The target is a DUF2470 domain-containing protein from Microbacterium, and the sequence here may be just one domain of it. The site is a surface of β-strands, bordered by loops and helices. The binder is a nanobody of 119 residues, numbered sequentially along its chain rather than by an antibody scheme. All structures and outcomes here are computed predictions, untested by experiment.

Target sequence: MKRVTYDDATYLIAADAAEALSEYARVLAHAGSADAVTLRCLSSDGDAVQATFLLHAHTPLLVEPTSCELDAPDNGDAIGELRDRIDRMQHPASRGNEQP

Starting nanobody: QVQLVESGGGLVQAGGSLRLSCAASGYTSSIDVMGWYRQAPGKERELVAGILIKRGSTYYADSVKGRFTISRDNAKNTVYLQMNSLKPEDTAVYYCAAGDASQVGFAYWGQGTQVTVSS

Predicted complex (target, then binder):
């Protein structure tokens, strides 16, 4: 898992979900855009939680590798949606429908 | 499911103020984030201000910092956007938006309210 620090809170998130979150934040910052993302995480107490991230150019987001081997909450659907949004922003003339 | 209804838009002179309201109804207890988007003609829709419902953390686009304030009425499931020192560049359709934990991003949208700032 990776450790994600957001707005003074720390979460443990599956590595692929944390990477998708970080890439989306970078793409949004470059485009001067913002969005909200909710992921299934472990809190600092080890509890399963859902955390919402407001992503923008000045997002206080830090992603760090860990040796943690706990089972990560599944974010497969969210990762798919994040990757689709990233692709649409990097290819604005592509066919994909923008969501409201 | 959630319905969002905006109000408070209109025509105002530069330097003036407007207060937008967004009333949420339906399964509002599931809402984790609310915000205001705007879209000017020929431009992409942008998030102007946002608020995390539980944490209370706020976001403002650089173009509106110090002029716009997002707030929430805890008793009424209503979010406000106080817009002060308005400029012609603020002319846009303003949309209330909300998200919950079941979806990525802002899944619920209002119909939009026109704000026009004349010089």
């Amino acid at each position: 898992m990776k450790r994600v620090t957001y707005d003074d809170a720390t979460y443990l998130i599956a590595a692929d979900a944390a990477e998708a979150l970080s890439e989306y934040a970078r793409v949004l910052a470059h485009a001067g855009s913002a969005d909200a993302v909710t992921l299934r995480c472990l809190s600092s107490d080890g509890d399963a939680v859902q955390a919402t991230f407001l992503l923008h150019a000045h997002t206080p987001l830090l992603v760090e590798p860990t040796s943690c081997e706990l089972d990560a909450p599944d974010n497969g659907d969210a990762i798919g949606e994040l990757r689709d949004r990233i692709d649409r922003m990097q290819h604005p003339a592509s066919r994909g429908n923008e969501q409201p | 499911q959630v319905q969002l209804v905006e109000s408070g838009g209109g025509l105002v002179q530069a330097g003036g103020s407007l207060r937008l309201s967004c009333a949420a109804s339906g399964y509002t207890s599931s809402i984790d984030v609310m915000g205001w988007y705007r879209q000017a003609p020929g431009k992409e829709r942008e998030l102007v201000a946002g608020i995390l419902i539980k944490r209370g953390s706020t976001y403002y686009a650089d173009s509106v910092k110090g002029r716009f304030t997002i707030s929430r009425d805890n008793a009424k499931n209503t979010v406000y956007l106080q817009m002060n020192s308005l400029k012609p560049e603020d002319t846009a359709v303003y949309y209330c938006a909300a998200g919950d934990a079941s979806q990525v991003g802002f899944a619920y949208w209002g119909q939009g309210t026109q704000v026009t700032v004349s010089s």

At the start, the binder's CDR1 and CDR2 loops lie against target Ala36, Thr52 and Leu54, while CDR3 reaches the helix bearing target Glu81 and Arg85. Each trial modifies the running best and is compared with it.

## Trial 1: position 51

Binder Ile51, in CDR2, only grazes target Leu54. Is the p.Ile51Leu variant expected to keep, gain or lose binding?

It is likely to keep it, and the starting design stays. Leucine grazes the same residue, and binder Arg55 adds a salt bridge to target Asp8. Exchanging similar hydrophobic side chains at the margin probably changes little.

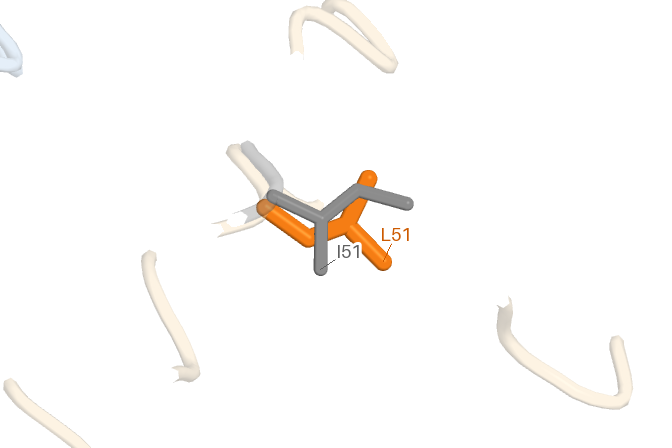
Close-up of p.Ile51Leu, with no target residue near enough to draw; in these views the old side chain is gray, the new one orange and target residues blue. Each close-up shows one of several predicted models, with close polar atoms joined by dashes; the text follows the consensus of the predictions, so the two can differ.

## Trial 2: position 33

Binder Val33, in CDR1, rests against target Ala36 and Thr52. Does p.Val33Thr hurt or help predicted binding?

It hurts badly, and the variant is dropped. No reliable bound arrangement emerges. Threonine has nearly valine's shape but replaces a methyl with a hydroxyl, which may be costly to bury here.

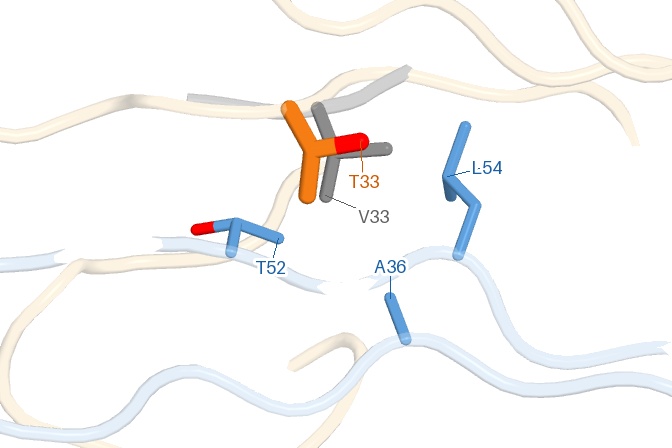
The p.Val33Thr substitution beside target Ala36, Thr52 and Leu54.

## Trial 3: position 32

Binder Asp32, in CDR1, brushes target Thr52. After p.Asp32Arg, does predicted binding go down?

No, it goes up, and this becomes the running best. Arginine lightly reaches target Thr38, Gln50 and Thr52. Binder Arg55 gains a salt bridge to target Asp8 and binder Val104 meets target Val37, while binder Ala101 eases off target Gln50. Longer reach may help, though such faint contacts explain little.

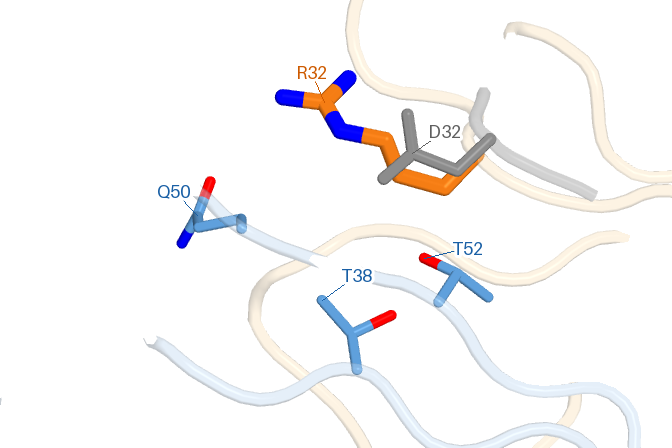
The p.Asp32Arg substitution with target Thr38, Gln50 and Thr52.

## Trial 4: positions 52, 59 and 105

In CDR2, binder Leu52 sits against target Thr52 and Leu54, and binder Tyr59 against target Ala34, Leu54 and His56. Binder Gly105, in CDR3, shares a backbone hydrogen bond with target Ala36. Should we expect p.Leu52Ile/p.Tyr59Trp/p.Gly105Asn to keep, gain or lose binding?

It is likely to lose a great deal, and none of the three is retained. The complex cannot be modelled with confidence. Isoleucine's branching, tryptophan's bulk or asparagine's polarity could each disturb the fit, and this trial cannot separate them.

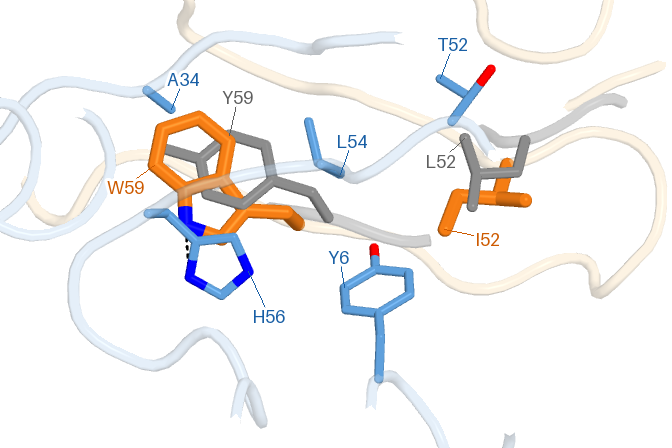
The p.Leu52Ile and p.Tyr59Trp substitutions among target Tyr6, Ala34, Thr52, Leu54 and His56.

## Trial 5: position 99

Binder Gly99, in CDR3, has no consistent contact with the target. Is p.Gly99Lys predicted to hurt or help binding?

It hurts severely, leaving no dependable docking, and glycine stays. Lost contacts cannot explain this. Perhaps the loop needs glycine's flexibility, or has no room for a long, charged side chain.

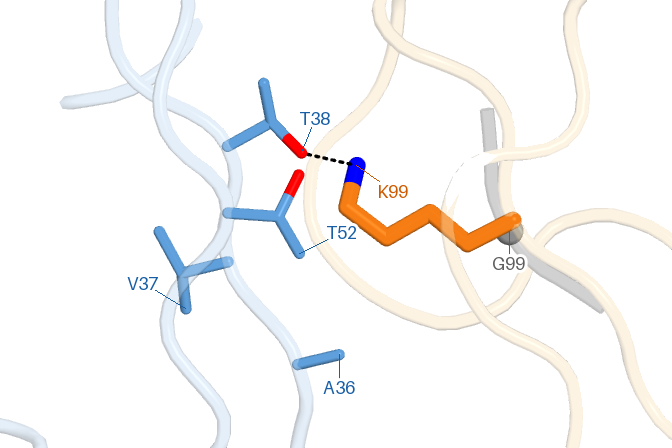
The p.Gly99Lys substitution near target Ala36, Val37, Thr38 and Thr52.

## Trial 6: position 101

Binder Ala101, in CDR3, skims target Thr38 and Gln50. Does modelled binding fall after p.Ala101His?

No, it stays about level, so alanine remains. Histidine does settle against target Gln50, but touching a flexible polar side chain probably earns little.

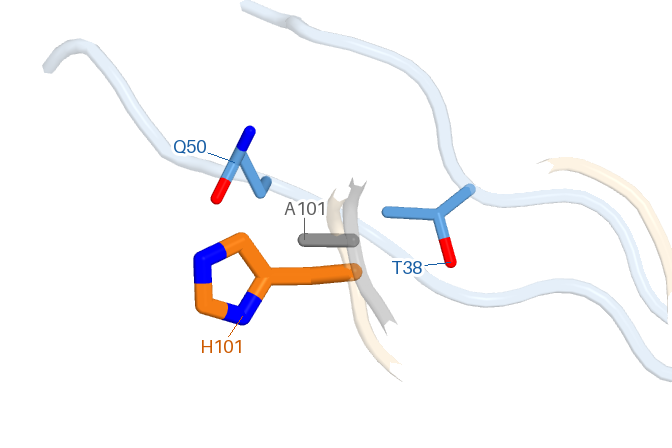
The p.Ala101His substitution with target Thr38 and Gln50.

## Trial 7: position 51

Binder Ile51 still makes only glancing contact with target Leu54. Would p.Ile51Thr be expected to keep, gain or lose binding?

It is likely to gain, and it joins the running best. Threonine touches target Leu54 just as faintly, but hydrogen bonds appear from binder Arg32 to target Gln50 and from binder Ser57 to target Asp7. The benefit seems indirect: a residue smaller than isoleucine or leucine may let the loops settle differently.

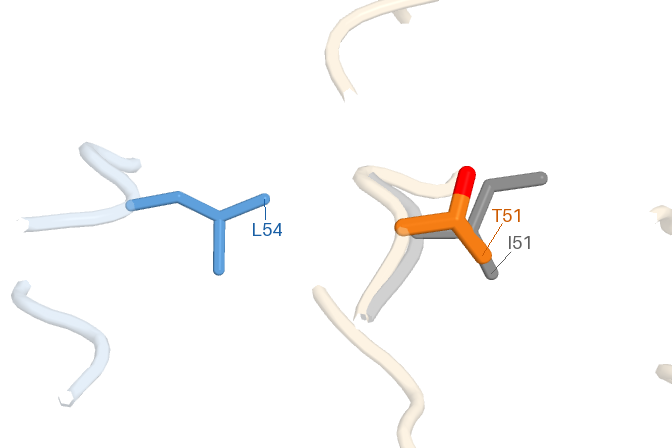
The p.Ile51Thr substitution beside target Leu54.

## Trial 8: position 105

Binder Gly105 holds target Ala36 through a hydrogen bond between backbones. In the prediction, does p.Gly105Glu hurt or help binding?

It hurts greatly, and is discarded. No trustworthy complex is found. Although target Arg85 is nearby, a carboxylate here may be partly buried without a well-placed partner.

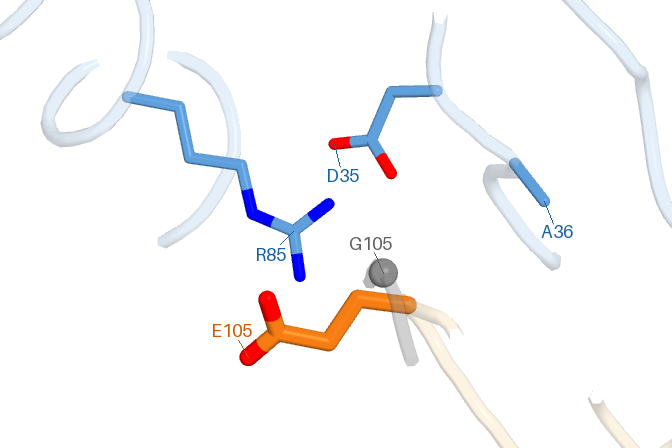
The p.Gly105Glu substitution near target Asp35, Ala36 and Arg85.

## Trial 9: position 105

Again we begin with binder Gly105 and its backbone bond to target Ala36. Does p.Gly105Phe lower predicted binding?

No, it raises it, and phenylalanine is carried forward. The ring nestles against target Tyr24, Val37, Glu81, Leu82 and Arg85. The bond to Ala36 disappears, but binder Val104 forms a backbone hydrogen bond with target Thr38. Binder Val104 also leaves target Val37, and binder Arg32 loosens from target Gln50 and Thr52.

The ring apparently fills a largely hydrophobic pocket between strand and helix, which suggests that glutamate's problem was its charge rather than its size.

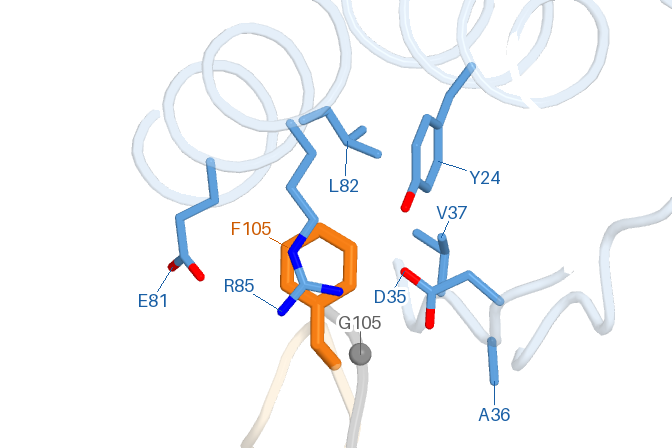
The p.Gly105Phe substitution among target Tyr24, Val37, Glu81, Leu82 and Arg85.

## Trial 10: positions 59, 103 and 104

Binder Tyr59 lies against target Ala34, Leu54 and His56, and binder Gln103 grazes target Thr38. Binder Val104 bonds to the Thr38 backbone and leans on target Ala78 and Glu81. Is p.Tyr59Trp/p.Gln103Ser/p.Val104Thr expected to keep, gain or lose binding?

It is likely to gain, and all three enter the running best. Tryptophan extends tyrosine's contacts to target Ser33, while serine still only grazes Thr38. Threonine keeps the backbone bond and the Ala78 contact, and now hydrogen-bonds to Glu81. Binder Arg32 returns to target Thr52.

The broader ring and the new hydrogen bond are both plausible contributors, but neither is isolated. Tryptophan is evidently acceptable in this setting, which shifts suspicion in trial 4 toward the other two substitutions.

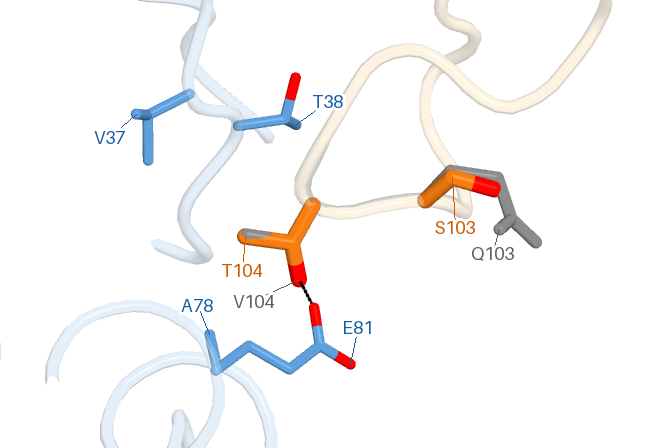
The p.Gln103Ser and p.Val104Thr substitutions with target Val37, Thr38, Ala78 and Glu81.

## Trial 11: position 100

Binder Asp100, in CDR3, has slight contact with target Thr38. Does p.Asp100Tyr hurt or help computed binding?

It hurts heavily, so aspartate stays. Tyrosine makes the same slight contact, leaving the loss unexplained by the interface. Aspartate may help shape the loop itself.

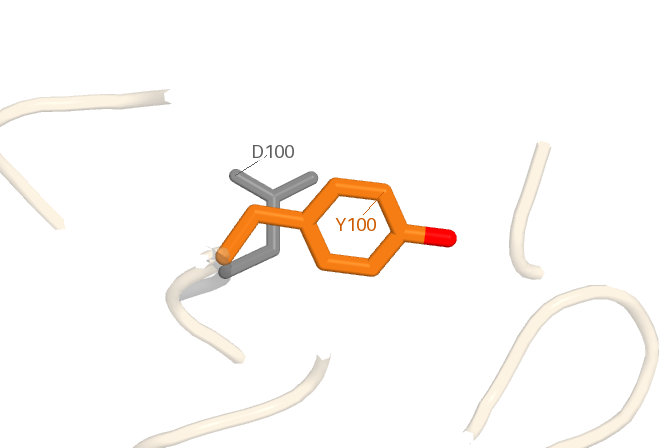
Close-up of p.Asp100Tyr, with no target residue close enough to draw.

## Trial 12: position 32

Binder Arg32 now rests on target Thr52. After p.Arg32Lys, is binding predicted to drop?

No, it holds about level, and arginine is kept. Lysine rests on the same threonine, so arginine's guanidinium group seems dispensable.

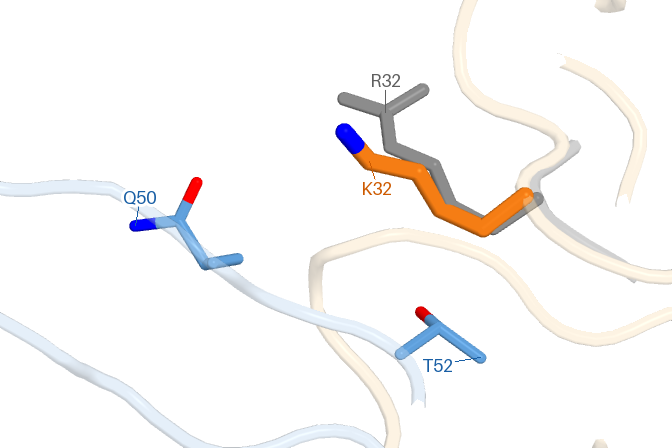
The p.Arg32Lys substitution beside target Gln50 and Thr52.

## Trial 13: position 104

Binder Thr104 touches target Ala78 and hydrogen-bonds to target Glu81 and the target Thr38 backbone. Do we expect p.Thr104Leu to keep, gain or lose binding?

It is likely to lose binding, and threonine remains. Leucine preserves the backbone bond and touches Ala78 and Glu81, and binder Ser103 gains a backbone hydrogen bond to Thr38. Yet leucine has no hydroxyl to offer Glu81, which probably costs more than its extra bulk repays.

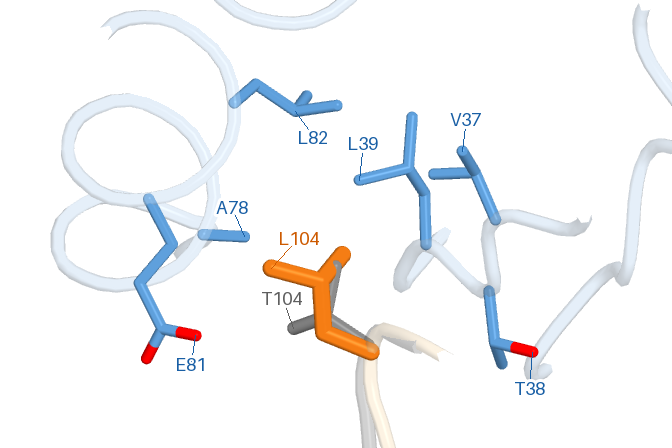
The p.Thr104Leu substitution among target Thr38, Ala78, Glu81 and Leu82.

## Trial 14: positions 55, 59 and 103

Binder Arg55, in CDR2, forms salt bridges with target Asp7 and Asp8. Binder Trp59 covers target Ser33, Ala34, Leu54 and His56, and binder Ser103 brushes target Thr38. Does p.Arg55Val/p.Trp59Ala/p.Ser103Asn hurt or help modelled binding?

It hurts, and the set is rejected. Valine only skims Asp7, alanine retains just Leu54 and His56, and asparagine still brushes Thr38. Binder Arg32 slips off target Thr52.

New contacts from the binder's framework do not compensate: Tyr37 and Leu47 meet target Asp35, and Asp62 bonds to the backbone of target Gly32. The missing salt bridges and ring are the likely costs, in unknown shares.

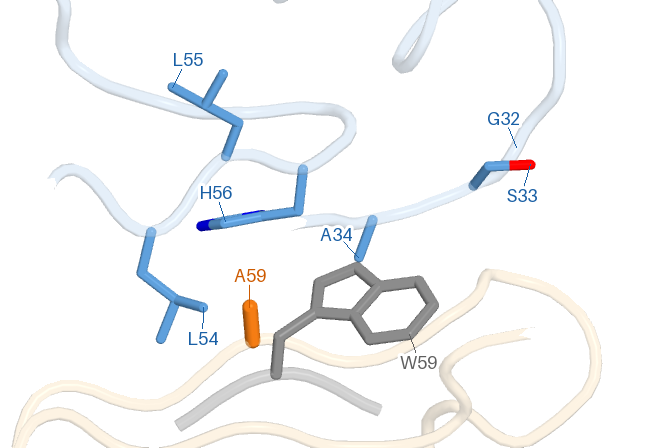
The p.Trp59Ala substitution near target Ser33, Ala34, Leu54 and His56.

## Trial 15: position 105

Binder Phe105 fits against target Val37, Glu81, Leu82 and Arg85. Does predicted binding decline with p.Phe105Leu?

Yes, it declines, and phenylalanine stays. Leucine holds on to Arg85 alone, although binder Arg32 regains its hydrogen bond to target Gln50 and binder Thr104 reaches target Leu82. Being hydrophobic seems insufficient without the ring's length and flat face.

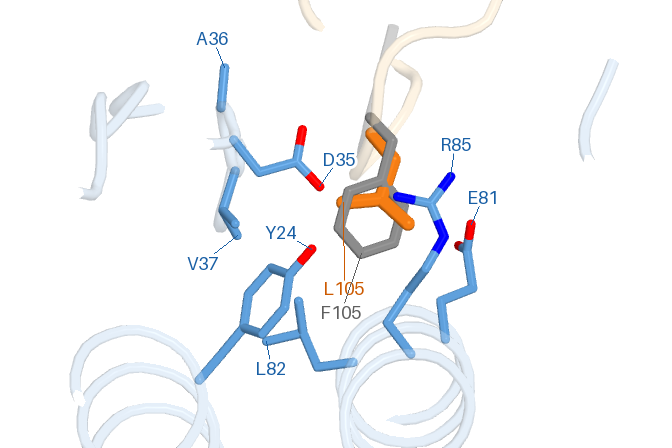
The p.Phe105Leu substitution among target Tyr24, Val37, Glu81, Leu82 and Arg85.

## Trial 16: position 58

Binder Thr58, in CDR2, is in marginal contact with target Leu54. Is p.Thr58Phe expected to keep, gain or lose binding?

It is likely to keep it, and the running best is unchanged. Phenylalanine's contact is equally marginal, presumably because this side chain points away from the target.

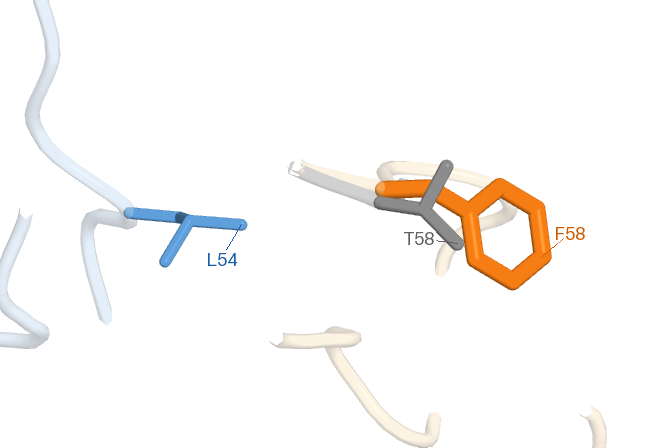
The p.Thr58Phe substitution beside target Leu54.

## Trial 17: position 105

Binder Phe105 still lies between target Val37 and the helix carrying Glu81, Leu82 and Arg85. Is p.Phe105Glu predicted to hurt or help binding?

It hurts sharply, and is set aside. As in trial 8, glutamate yields no convincing bound structure. It probably brings charge into a greasy pocket, uncomfortably near target Glu81.

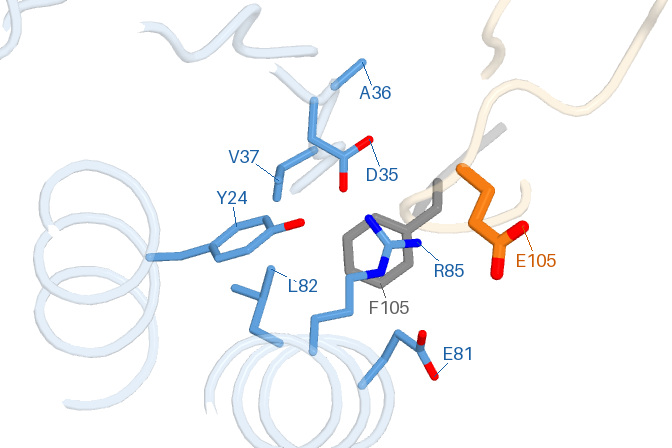
The p.Phe105Glu substitution with target Tyr24, Val37, Glu81, Leu82 and Arg85.

## Trial 18: position 32

Binder Arg32 continues to lean on target Thr52. After p.Arg32Glu, does computed binding go down?

No, it stays about level, and arginine remains. Glutamate only brushes Thr52, while binder Ala101 settles against target Gln50. Since reversing the charge matters so little, the gain in trial 3 may reflect length, or simply the removal of aspartate.

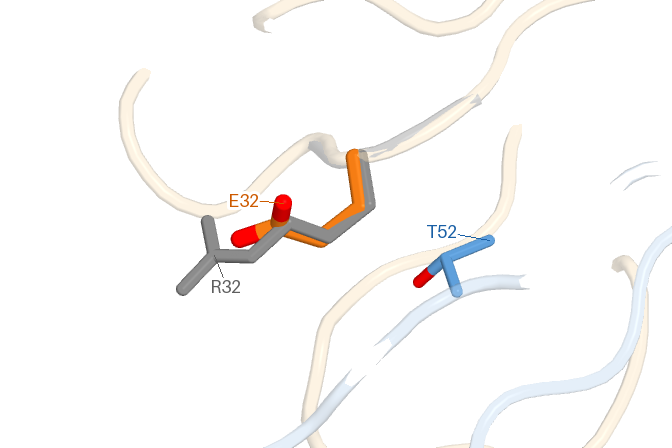
The p.Arg32Glu substitution beside target Thr52.

## The resulting design

The best design overall comes from trial 10 and carries p.Asp32Arg/p.Ile51Thr/p.Tyr59Trp/p.Gln103Ser/p.Val104Thr/p.Gly105Phe. It is predicted to bind far better than the starting nanobody, with a confidently modelled interface.

Final nanobody: QVQLVESGGGLVQAGGSLRLSCAASGYTSSIRVMGWYRQAPGKERELVAGTLIKRGSTWYADSVKGRFTISRDNAKNTVYLQMNSLKPEDTAVYYCAAGDASSTFFAYWGQGTQVTVSS

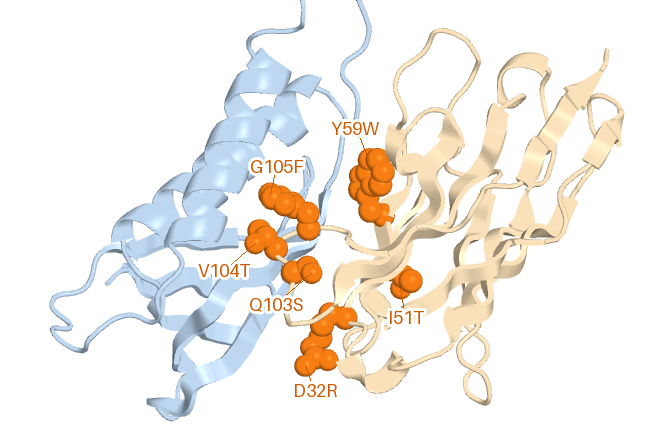
The whole final complex, with the target pale blue, the binder pale orange and side chains that differ from the start as orange spheres.

## What this target asks of a binder

In CDR3, the predictions favor an aromatic ring at binder position 105, filling the pocket by target Val37 and Leu82. Beside it they favor threonine at 104, hydrogen-bonding to target Glu81 while its backbone pairs with target Thr38.

Across the strands, they favor nonpolar binder Val33 on target Ala36 and Thr52, where binder Phe106 also meets Ala36. Binder Leu52 covers target Tyr6, Thr52 and Leu54, binder Trp59 spreads from target Ala34 to His56, and binder Arg55 pairs with target Asp7 and Asp8. These three were changed only in combinations, so their individual worth is less certain.

At the binder's margins, the predictions favor threonine at 51 and a longer side chain than aspartate at 32, of either charge, while 58 and 101 accept the larger residues tried. They argue against glutamate or leucine at 105, leucine at 104 and a hydroxyl at 33. They also warn against putting bulk in place of binder Gly99 or Asp100, which seem to matter despite hardly meeting the target.